# Swaps in a minibinder against a Leucobacter helix-turn-helix regulator

The target was a helix-turn-helix transcriptional regulator from an unclassified Leucobacter.

Target sequence: MASIRDGLLALLSQGPAYGLLLRNELASRTGREAPLNVGQVYTTLERLLGAGLVSQDRDTADGLPRYVLTEQGREVAEAWLGTPAIDSASPWESMRFQVLLARSLPGVSSDELVQRYRAYWEQRRTSAGESLAEAARELLAAAAIEWLDRVSASSDAGEPVQMTRPPRGRPVSHGLR

Starting binder: SIEEVEKAIEFVENLIDYIEYLLEEAKKAYKATDDPKKKAKYKRDQKTYRQDLKQMRGILKALEELLEELKQ

Backbone model:
Amino acid sequence: MASIRDGLLALLSQGPAYGLLLRNELASRTGREAPLNVGQVYTTLERLLGAGLVSQDRDTADGLPRYVLTEQGREVAEAWLGTPAIDSASPWESMRFQVLLARSLPGVSSDELVQRYRAYWEQRRTSAGESLAEAARELLAAAAIEWLDRVSASSDAGEPVQMTRPPRGRPVSHGLR
Amino acid sequence: SIEEVEKAIEFVENLIDYIEYLLEEAKKAYKATDDPKKKAKYKRDQKTYRQDLKQMRGILKALEELLEELKQ
Repeated sequence: MASIRDGLLALLSQGPAYGLLLRNELASRTGREAPLNVGQVYTTLERLLGAGLVSQDRDTADGLPRYVLTEQGREVAEAWLGTPAIDSASPWESMRFQVLLARSLPGVSSDELVQRYRAYWEQRRTSAGESLAEAARELLAAAAIEWLDRVSASSDAGEPVQMTRPPRGRPVSHGLR
Repeated sequence: SIEEVEKAIEFVENLIDYIEYLLEEAKKAYKATDDPKKKAKYKRDQKTYRQDLKQMRGILKALEELLEELKQ
């Protein structure tokens, strides 16, 4: 299962951001594999806040906080961006999420992550036996390797994360709340 | 506490206002482009924001009911 938590931390490595914009950026950069529930995103951000991985900048004109990585949060984000999620329930889906996100972020290198995933799938491909179950494992691994090779051949540059919220239409009293 | 519920209500109200703004911006963007890929994106955005509003308005109603109960 894809990790919304780690995806949010990775996006915040690019700078402070509003929670709704993070939801939108995560969905767009990972190909919208599933709808992202806004309540789930804010619940996840609250858990990250309680864990000391993010902080809130409440000095905003509209009463909605911006989220900012702490030093500890940055370390977690950087470690995740470089570490294959091979122990997940679905390594194929976790790889797609992680690699697509990492590749989409300017200043983030995905080369080592891709090579480590490729090595993982190569080992699974070459260790497959002759049964139908093993043939299925071999074919999945071969497909993953092919996809990773296409990723490596791509020259697309990452797009900046949108961090600026457009102004709201209604006035907000400065500093009163 | 009553104060915590009141703060949650204010936060949800501010979020609803922002999502309503984004919905209107998505509608404008949809009308302003002839690019089929962008039109499809903006239509999906509108659907997403309408679902978000439904959820947030439901949460707001629940918070308002809780506040009324706490003030009894």

All structures and binding outcomes here were computed, not measured.

## Y21H/L22P/T48D

Carrying Y21H/L22P/T48D, the binder was predicted to bind far worse than the starting design, which served as the template. On helix 1, Y21 had rested against target P166 and L22 against target L20, while T48 on helix 2 had grazed target R23. The mutant could not be placed reliably. Proline may have disrupted helix 1, though that swap was not tested alone.

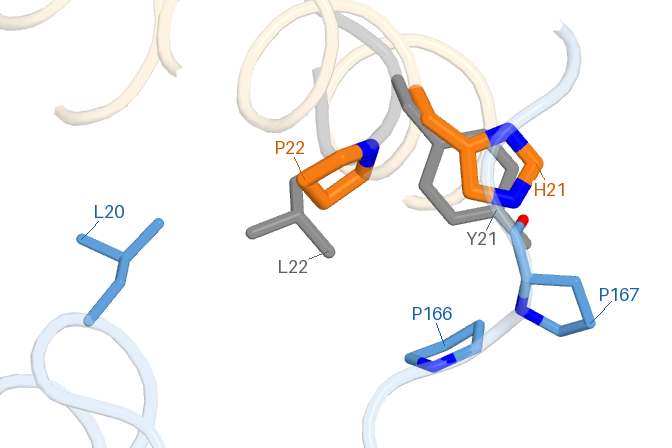
Y21H/L22P on the template's pose near target L20 and P166, with old side chains gray, new ones orange and target residues blue. The close-ups each come from a single predicted structure, whose polar contacts are dashed; the text follows the consensus of the predictions, so the two can differ.

## F11L/Q55I/M56L

The sequence containing F11L/Q55I/M56L bound far more loosely in the prediction, and its position was uncertain. Binder F11 had lain against target Y42, L64 and P65. On helix 2, Q55 had hydrogen-bonded to target N37 and the G39 backbone, which an isoleucine side chain cannot do, and M56 had only brushed the target.

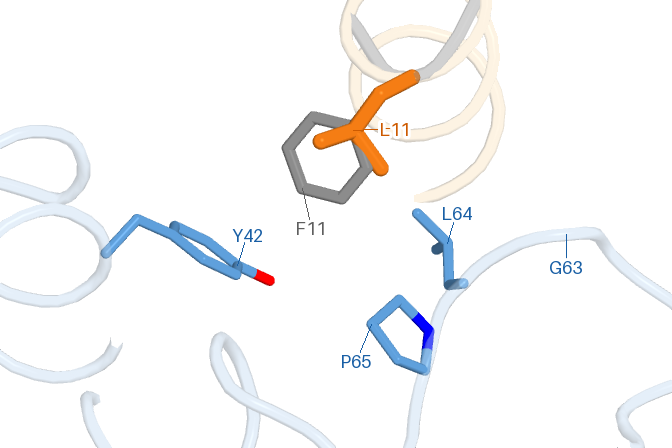
F11L on the template's pose, near target Y42, L64 and P65.

## F11M/N14D/Y18D

Compared with the template, F11M/N14D/Y18D produced tighter predicted binding, and this mutant became the template. The binder shifted, and the flexible M11 lay against target Y42, L45, E46 and L49. Where N14 had only touched target L64, D14 added a salt bridge to R58 and a hydrogen bond to H174. Binder Y18 had leaned on target L20, L64 and R165, whereas D18 hydrogen-bonded to the L20 backbone and paired with R165. Matching acids to these arginines plausibly helped, though no swap was isolated.

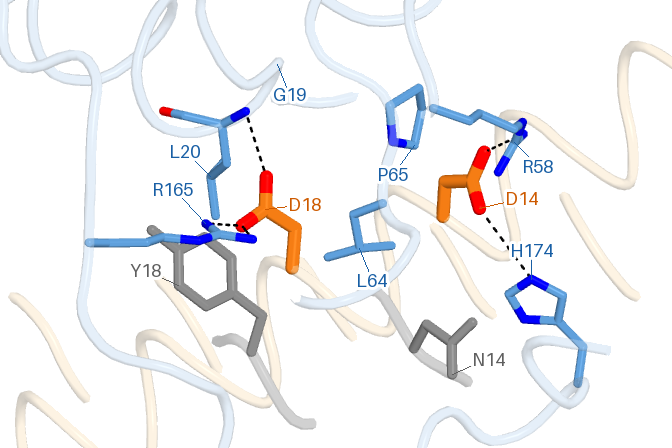
N14D/Y18D with target L20, R58, R165 and H174.

## M11W/D14V

With M11W/D14V, the binder underperformed the template in the prediction. In a shifted pose, W11 kept only target Y42 of methionine's partners, and V14 touched target V172 instead of bonding to R58 and H174. Binder E10 also lost its salt bridge to target R58. Tryptophan may have been too bulky, and valine offered no charge.

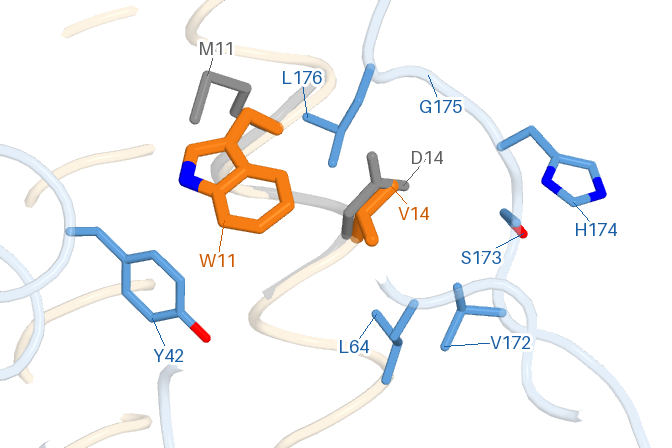
M11W/D14V near target Y42 and V172, with the template laid onto the new pose.

## M11L/V12A/D18E

With M11L/V12A/D18E built in, the binder was expected to be a far looser partner. The pose moved, L11 traded methionine's contacts for target P65, and position 12 lost target Y42. The longer E18 paired with both R165 and R168 of the target, but binder E10 and D14 lost their salt bridges to target R58. The added charge pair apparently could not offset these losses.

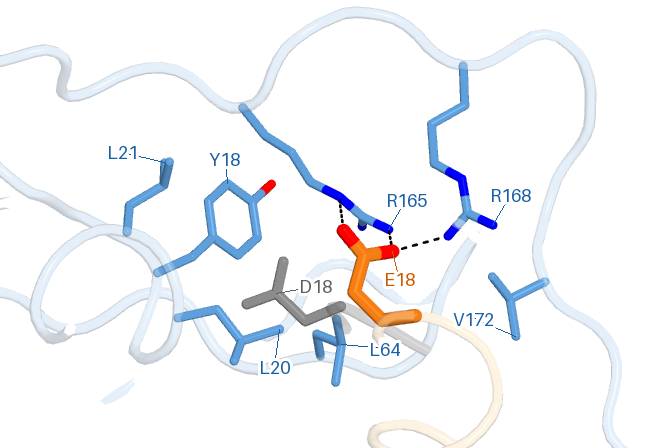
D18E with target L20, L64, R165 and R168.

## D17T/Y49E/D52A

Carrying D17T/Y49E/D52A, the binder was predicted to bind worse than the template. T17 gave up aspartate's hydrogen bonds to target S173 and H174. On helix 2, E49 took over the salt bridge to target R23 from D52, but lacked tyrosine's contact with target L20 and hydrogen bond to N24.

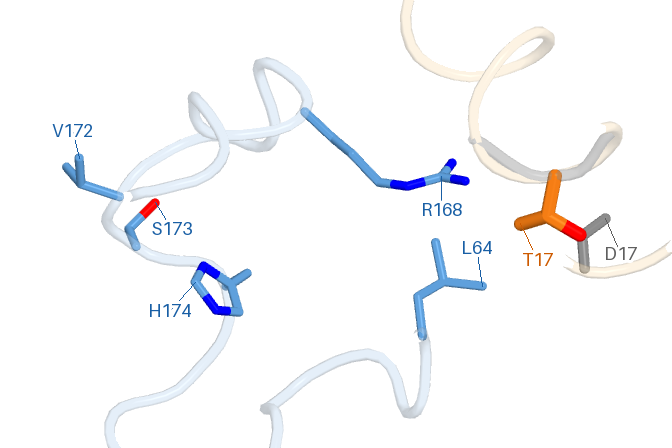
D17T with target L64, S173 and H174.

## M11Y/E13M/Y21L

The sequence containing M11Y/E13M/Y21L was modelled as binding far more loosely, with no dependable placement. Binder Y21 had lain along target R165, P166 and R168 and hydrogen-bonded to the P166 backbone, whereas E13 had hardly reached target H174. Losing that tyrosine, or forcing a rigid ring into methionine's place beside target L45, could have been responsible.

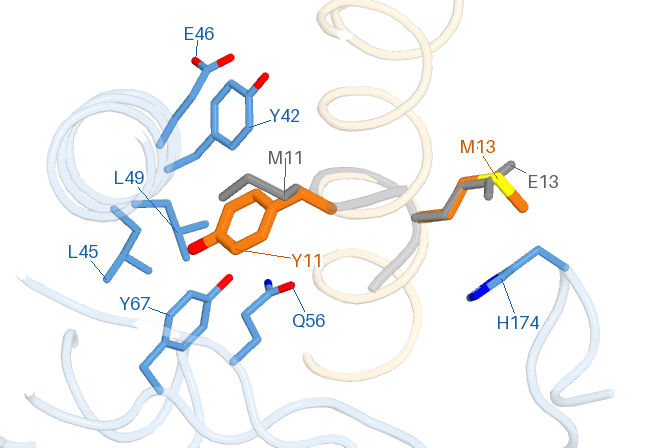
M11Y/E13M on the template's pose, near target Y42, L45 and H174.

## A8M/E13R

Against the template, A8M/E13R produced far looser computed binding and an unresolved pose. Binder A8 had only skimmed target Y42 and E46, and E13 target H174, so the contacts did not explain so large a drop.

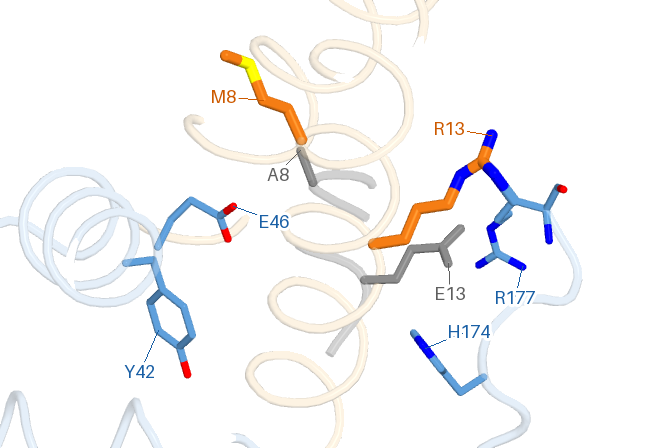
A8M/E13R with target Y42, E46, H174 and R177.

## E13H/L15H/I59V

The E13H/L15H/I59V mutant underperformed the template in predicted binding. Binder L15 had touched target G19 and Y42, and the more polar H15 kept only Y42. H13 and V59 lost contacts that were already marginal. Binder M11 also came away from target L45, suggesting that helix 1 sat less snugly.

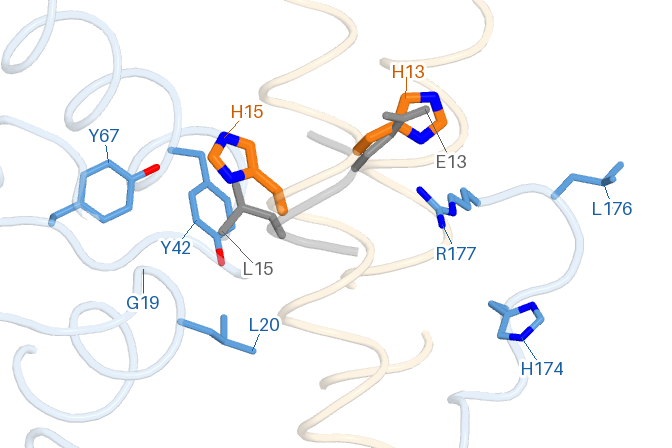
E13H/L15H with target G19, Y42 and H174.

## V12I/Q55E/M56R

The target was predicted to find the V12I/Q55E/M56R mutant a far looser partner. I12 lost touch with target Y42, and E55 lost glutamine's hydrogen bonds to target N37 and G39. M56 had covered target V38 and Y42, while R56 merely grazed G39. That largely nonpolar patch probably suited a charged side chain poorly.

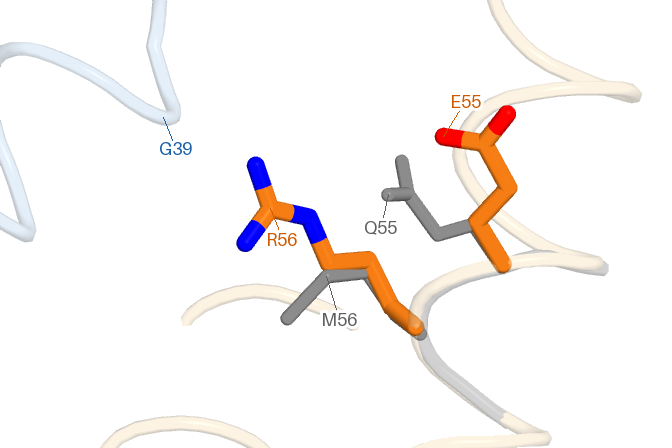
Q55E/M56R near target G39, with the template laid onto the new pose.

## E13S/Y21F

Carrying E13S/Y21F, the binder was computed to bind far worse and could not be positioned with confidence. Phenylalanine kept the ring of Y21 but lacked its hydroxyl, the likely donor to the backbone of target P166. That bond may have mattered, although a cost from replacing E13, at the edge of target H174, could not be excluded.

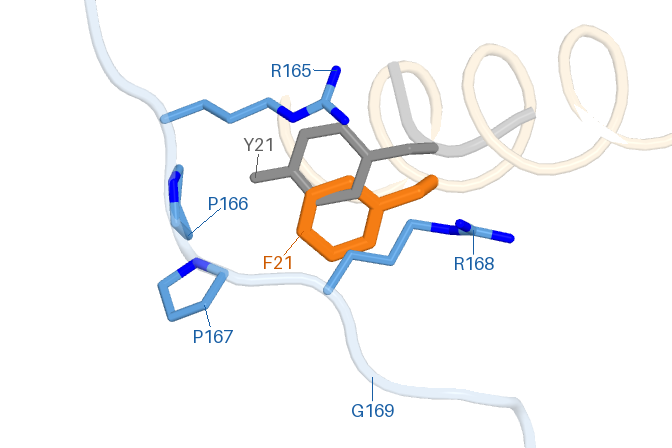
Y21F with target R165, P166 and R168.

## S1G/A8K/E10Q

The sequence containing S1G/A8K/E10Q bound more tightly in the prediction and became the template. K8 settled against target E46, which alanine had scarcely reached, and their opposite charges may have helped. Position 1 made no lasting contact before or after. The gain came even though Q10 gave up a salt bridge to target R58 and binder D14 and Q55 lost hydrogen bonds, so the contacts explained it only partly.

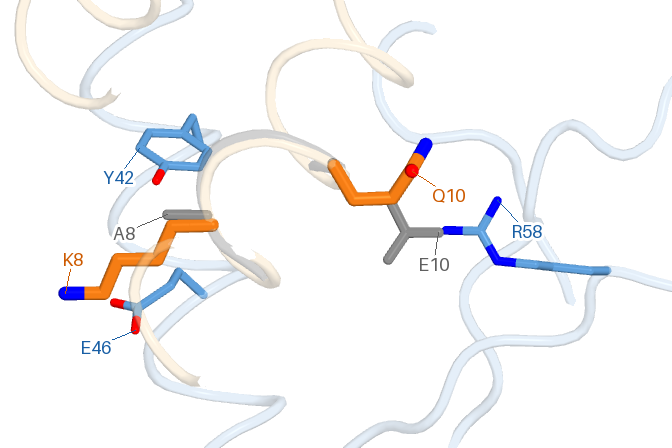
A8K/E10Q with target Y42, E46 and R58.

## D18G/D52E

Compared with the new template, D18G/D52E produced far looser predicted binding and no trustworthy pose. Glycine removed the carboxylate that had bonded to target R165 and the backbone of G19 and L20, and it may also have weakened helix 1. E52 kept the charge that had paired with target R23, but on a longer side chain.

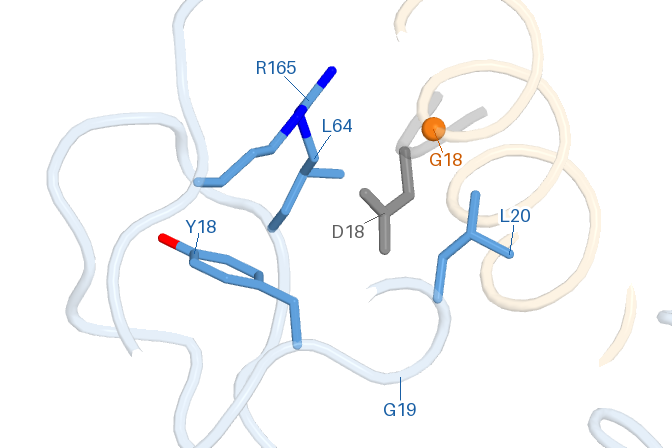
D18G with target G19, L20 and R165.

## D14Q/Y21W/M56F

With D14Q/Y21W/M56F, the binder fell far short of the template in the prediction, and its placement was unclear. Q14 lacked the charge that had paired with target R58. W21 replaced the tyrosine bonded to target P166, and F56 put a rigid ring where methionine had fitted against target V38 and Y42. Any of these could have contributed.

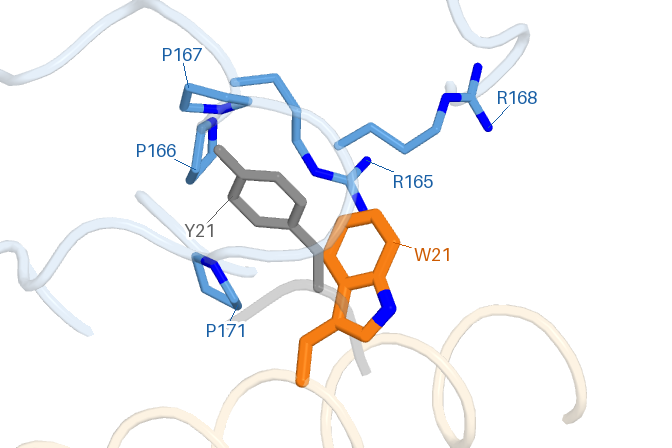
Y21W with target R165, P166 and R168.

## V12A/I59M

With V12A/I59M built in, the binder was expected to be a tighter partner, and it became the template. M59 on helix 2 rested on target Y42, which isoleucine had only brushed. A12 still touched that tyrosine, and the backbone of binder K8 gained a hydrogen bond to it. The helices seemed to enclose it better, although binder E4 came close to the like-charged target E46. V12A had earlier appeared in a far weaker predicted binder, so the accompanying residues apparently mattered.

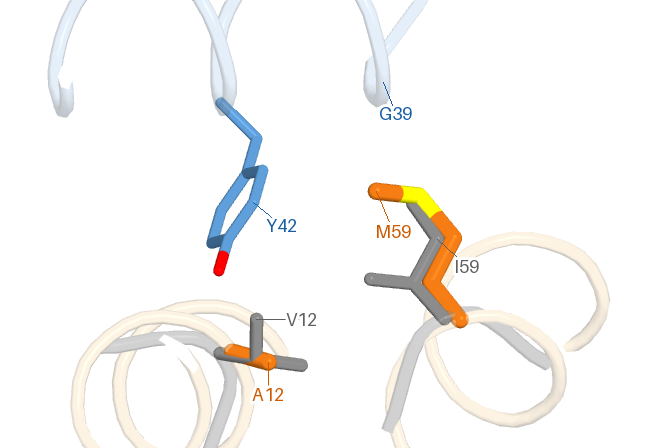
V12A/I59M with target G39 and Y42.

## D18E/I19V/Q55I

Carrying D18E/I19V/Q55I, the binder was predicted to bind worse than the template. E18 hydrogen-bonded to the target backbone from G19 to L21 but no longer paired with R165. V19 still touched target L20, while I55 kept target V38 and lost the hydrogen bond to N37. Binder A12 also parted from target Y42.

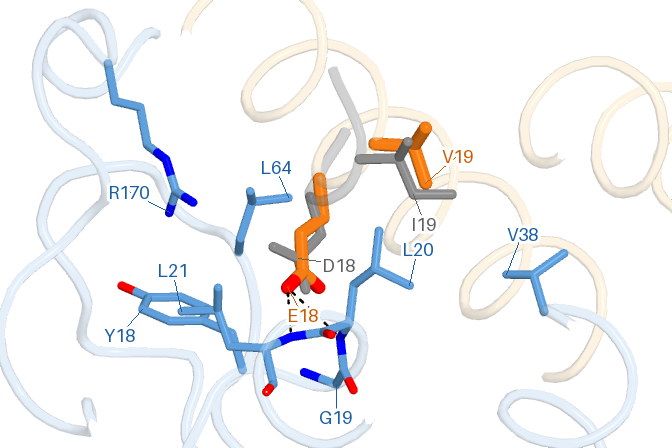
D18E/I19V with target Y18, G19, L20 and L21.

## K8L/I19L

The sequence containing K8L/I19L was modelled as binding far more loosely, without a reliable pose. L8 removed the positive charge beside target E46, and L19 reshaped a side chain that had touched target L20. The lost charge was a plausible cause, but the swaps were not separated.

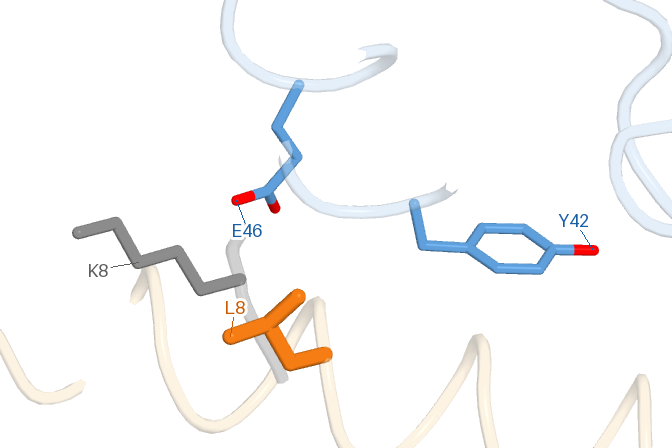
K8L with target Y42 and E46.

## L15M/D18V

Relative to the template, L15M/D18V produced looser computed binding. M15 kept target V38 and Y42 but lost G19 and L20. V18 still touched target L20, yet its nonpolar side chain could replace neither aspartate's hydrogen bonds to the target backbone nor its salt bridge to R165.

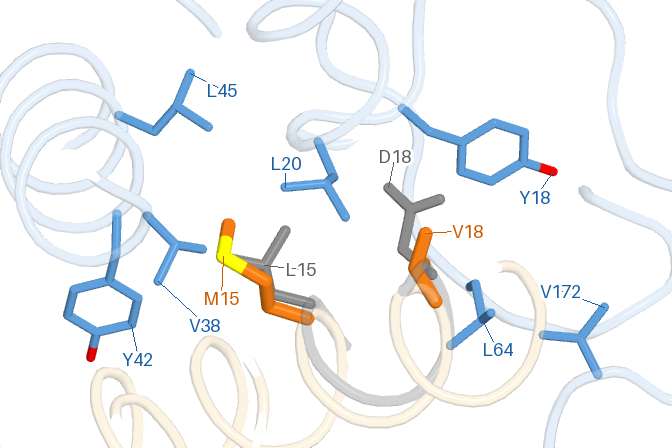
L15M/D18V with target L20, V38 and Y42.

## The final design and what the target wants

The best design combined F11M/N14D/Y18D, S1G/A8K/E10Q and V12A/I59M. It was predicted to bind far better than the starting design, with a confidently modelled interface.

Final binder: GIEEVEKKIQMAEDLIDDIEYLLEEAKKAYKATDDPKKKAKYKRDQKTYRQDLKQMRGMLKALEELLEELKQ

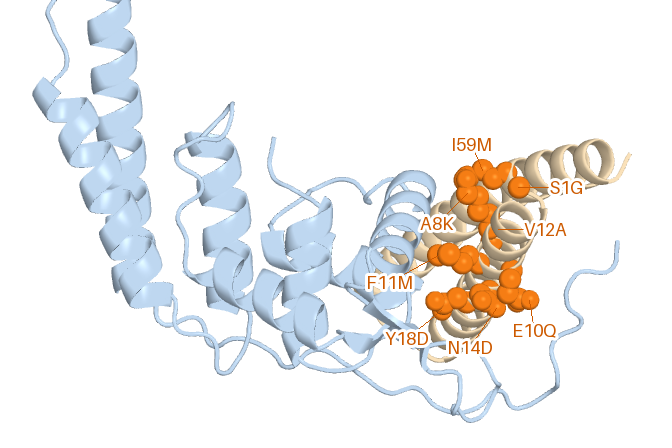
The final complex, with the target pale blue, the binder pale orange and side chains that differ from the start as orange spheres.

The predictions favored nonpolar, nonaromatic side chains around target Y42: methionines at binder positions 11, 56 and 59, alongside A12 and L15. Binder I19, L22 and Y49 covered target L20. Around this core they favored short acids, with binder D14, D18 and D52 facing target R58, R165 and R23 respectively, and a lysine at position 8 beside target E46. Binder Y21, Y49 and Q55 supplied hydrogen bonds to the target's P166 backbone, N24 and N37.

The predictions disfavored mutants that put proline or glycine within helix 1, replaced M11 with a large ring, charged positions 55 and 56, or lengthened or removed the aspartates. Every mutant that replaced binder E13 or Y21 also had weaker predicted binding. Because swaps always came in groups, each single-position preference remained an inference.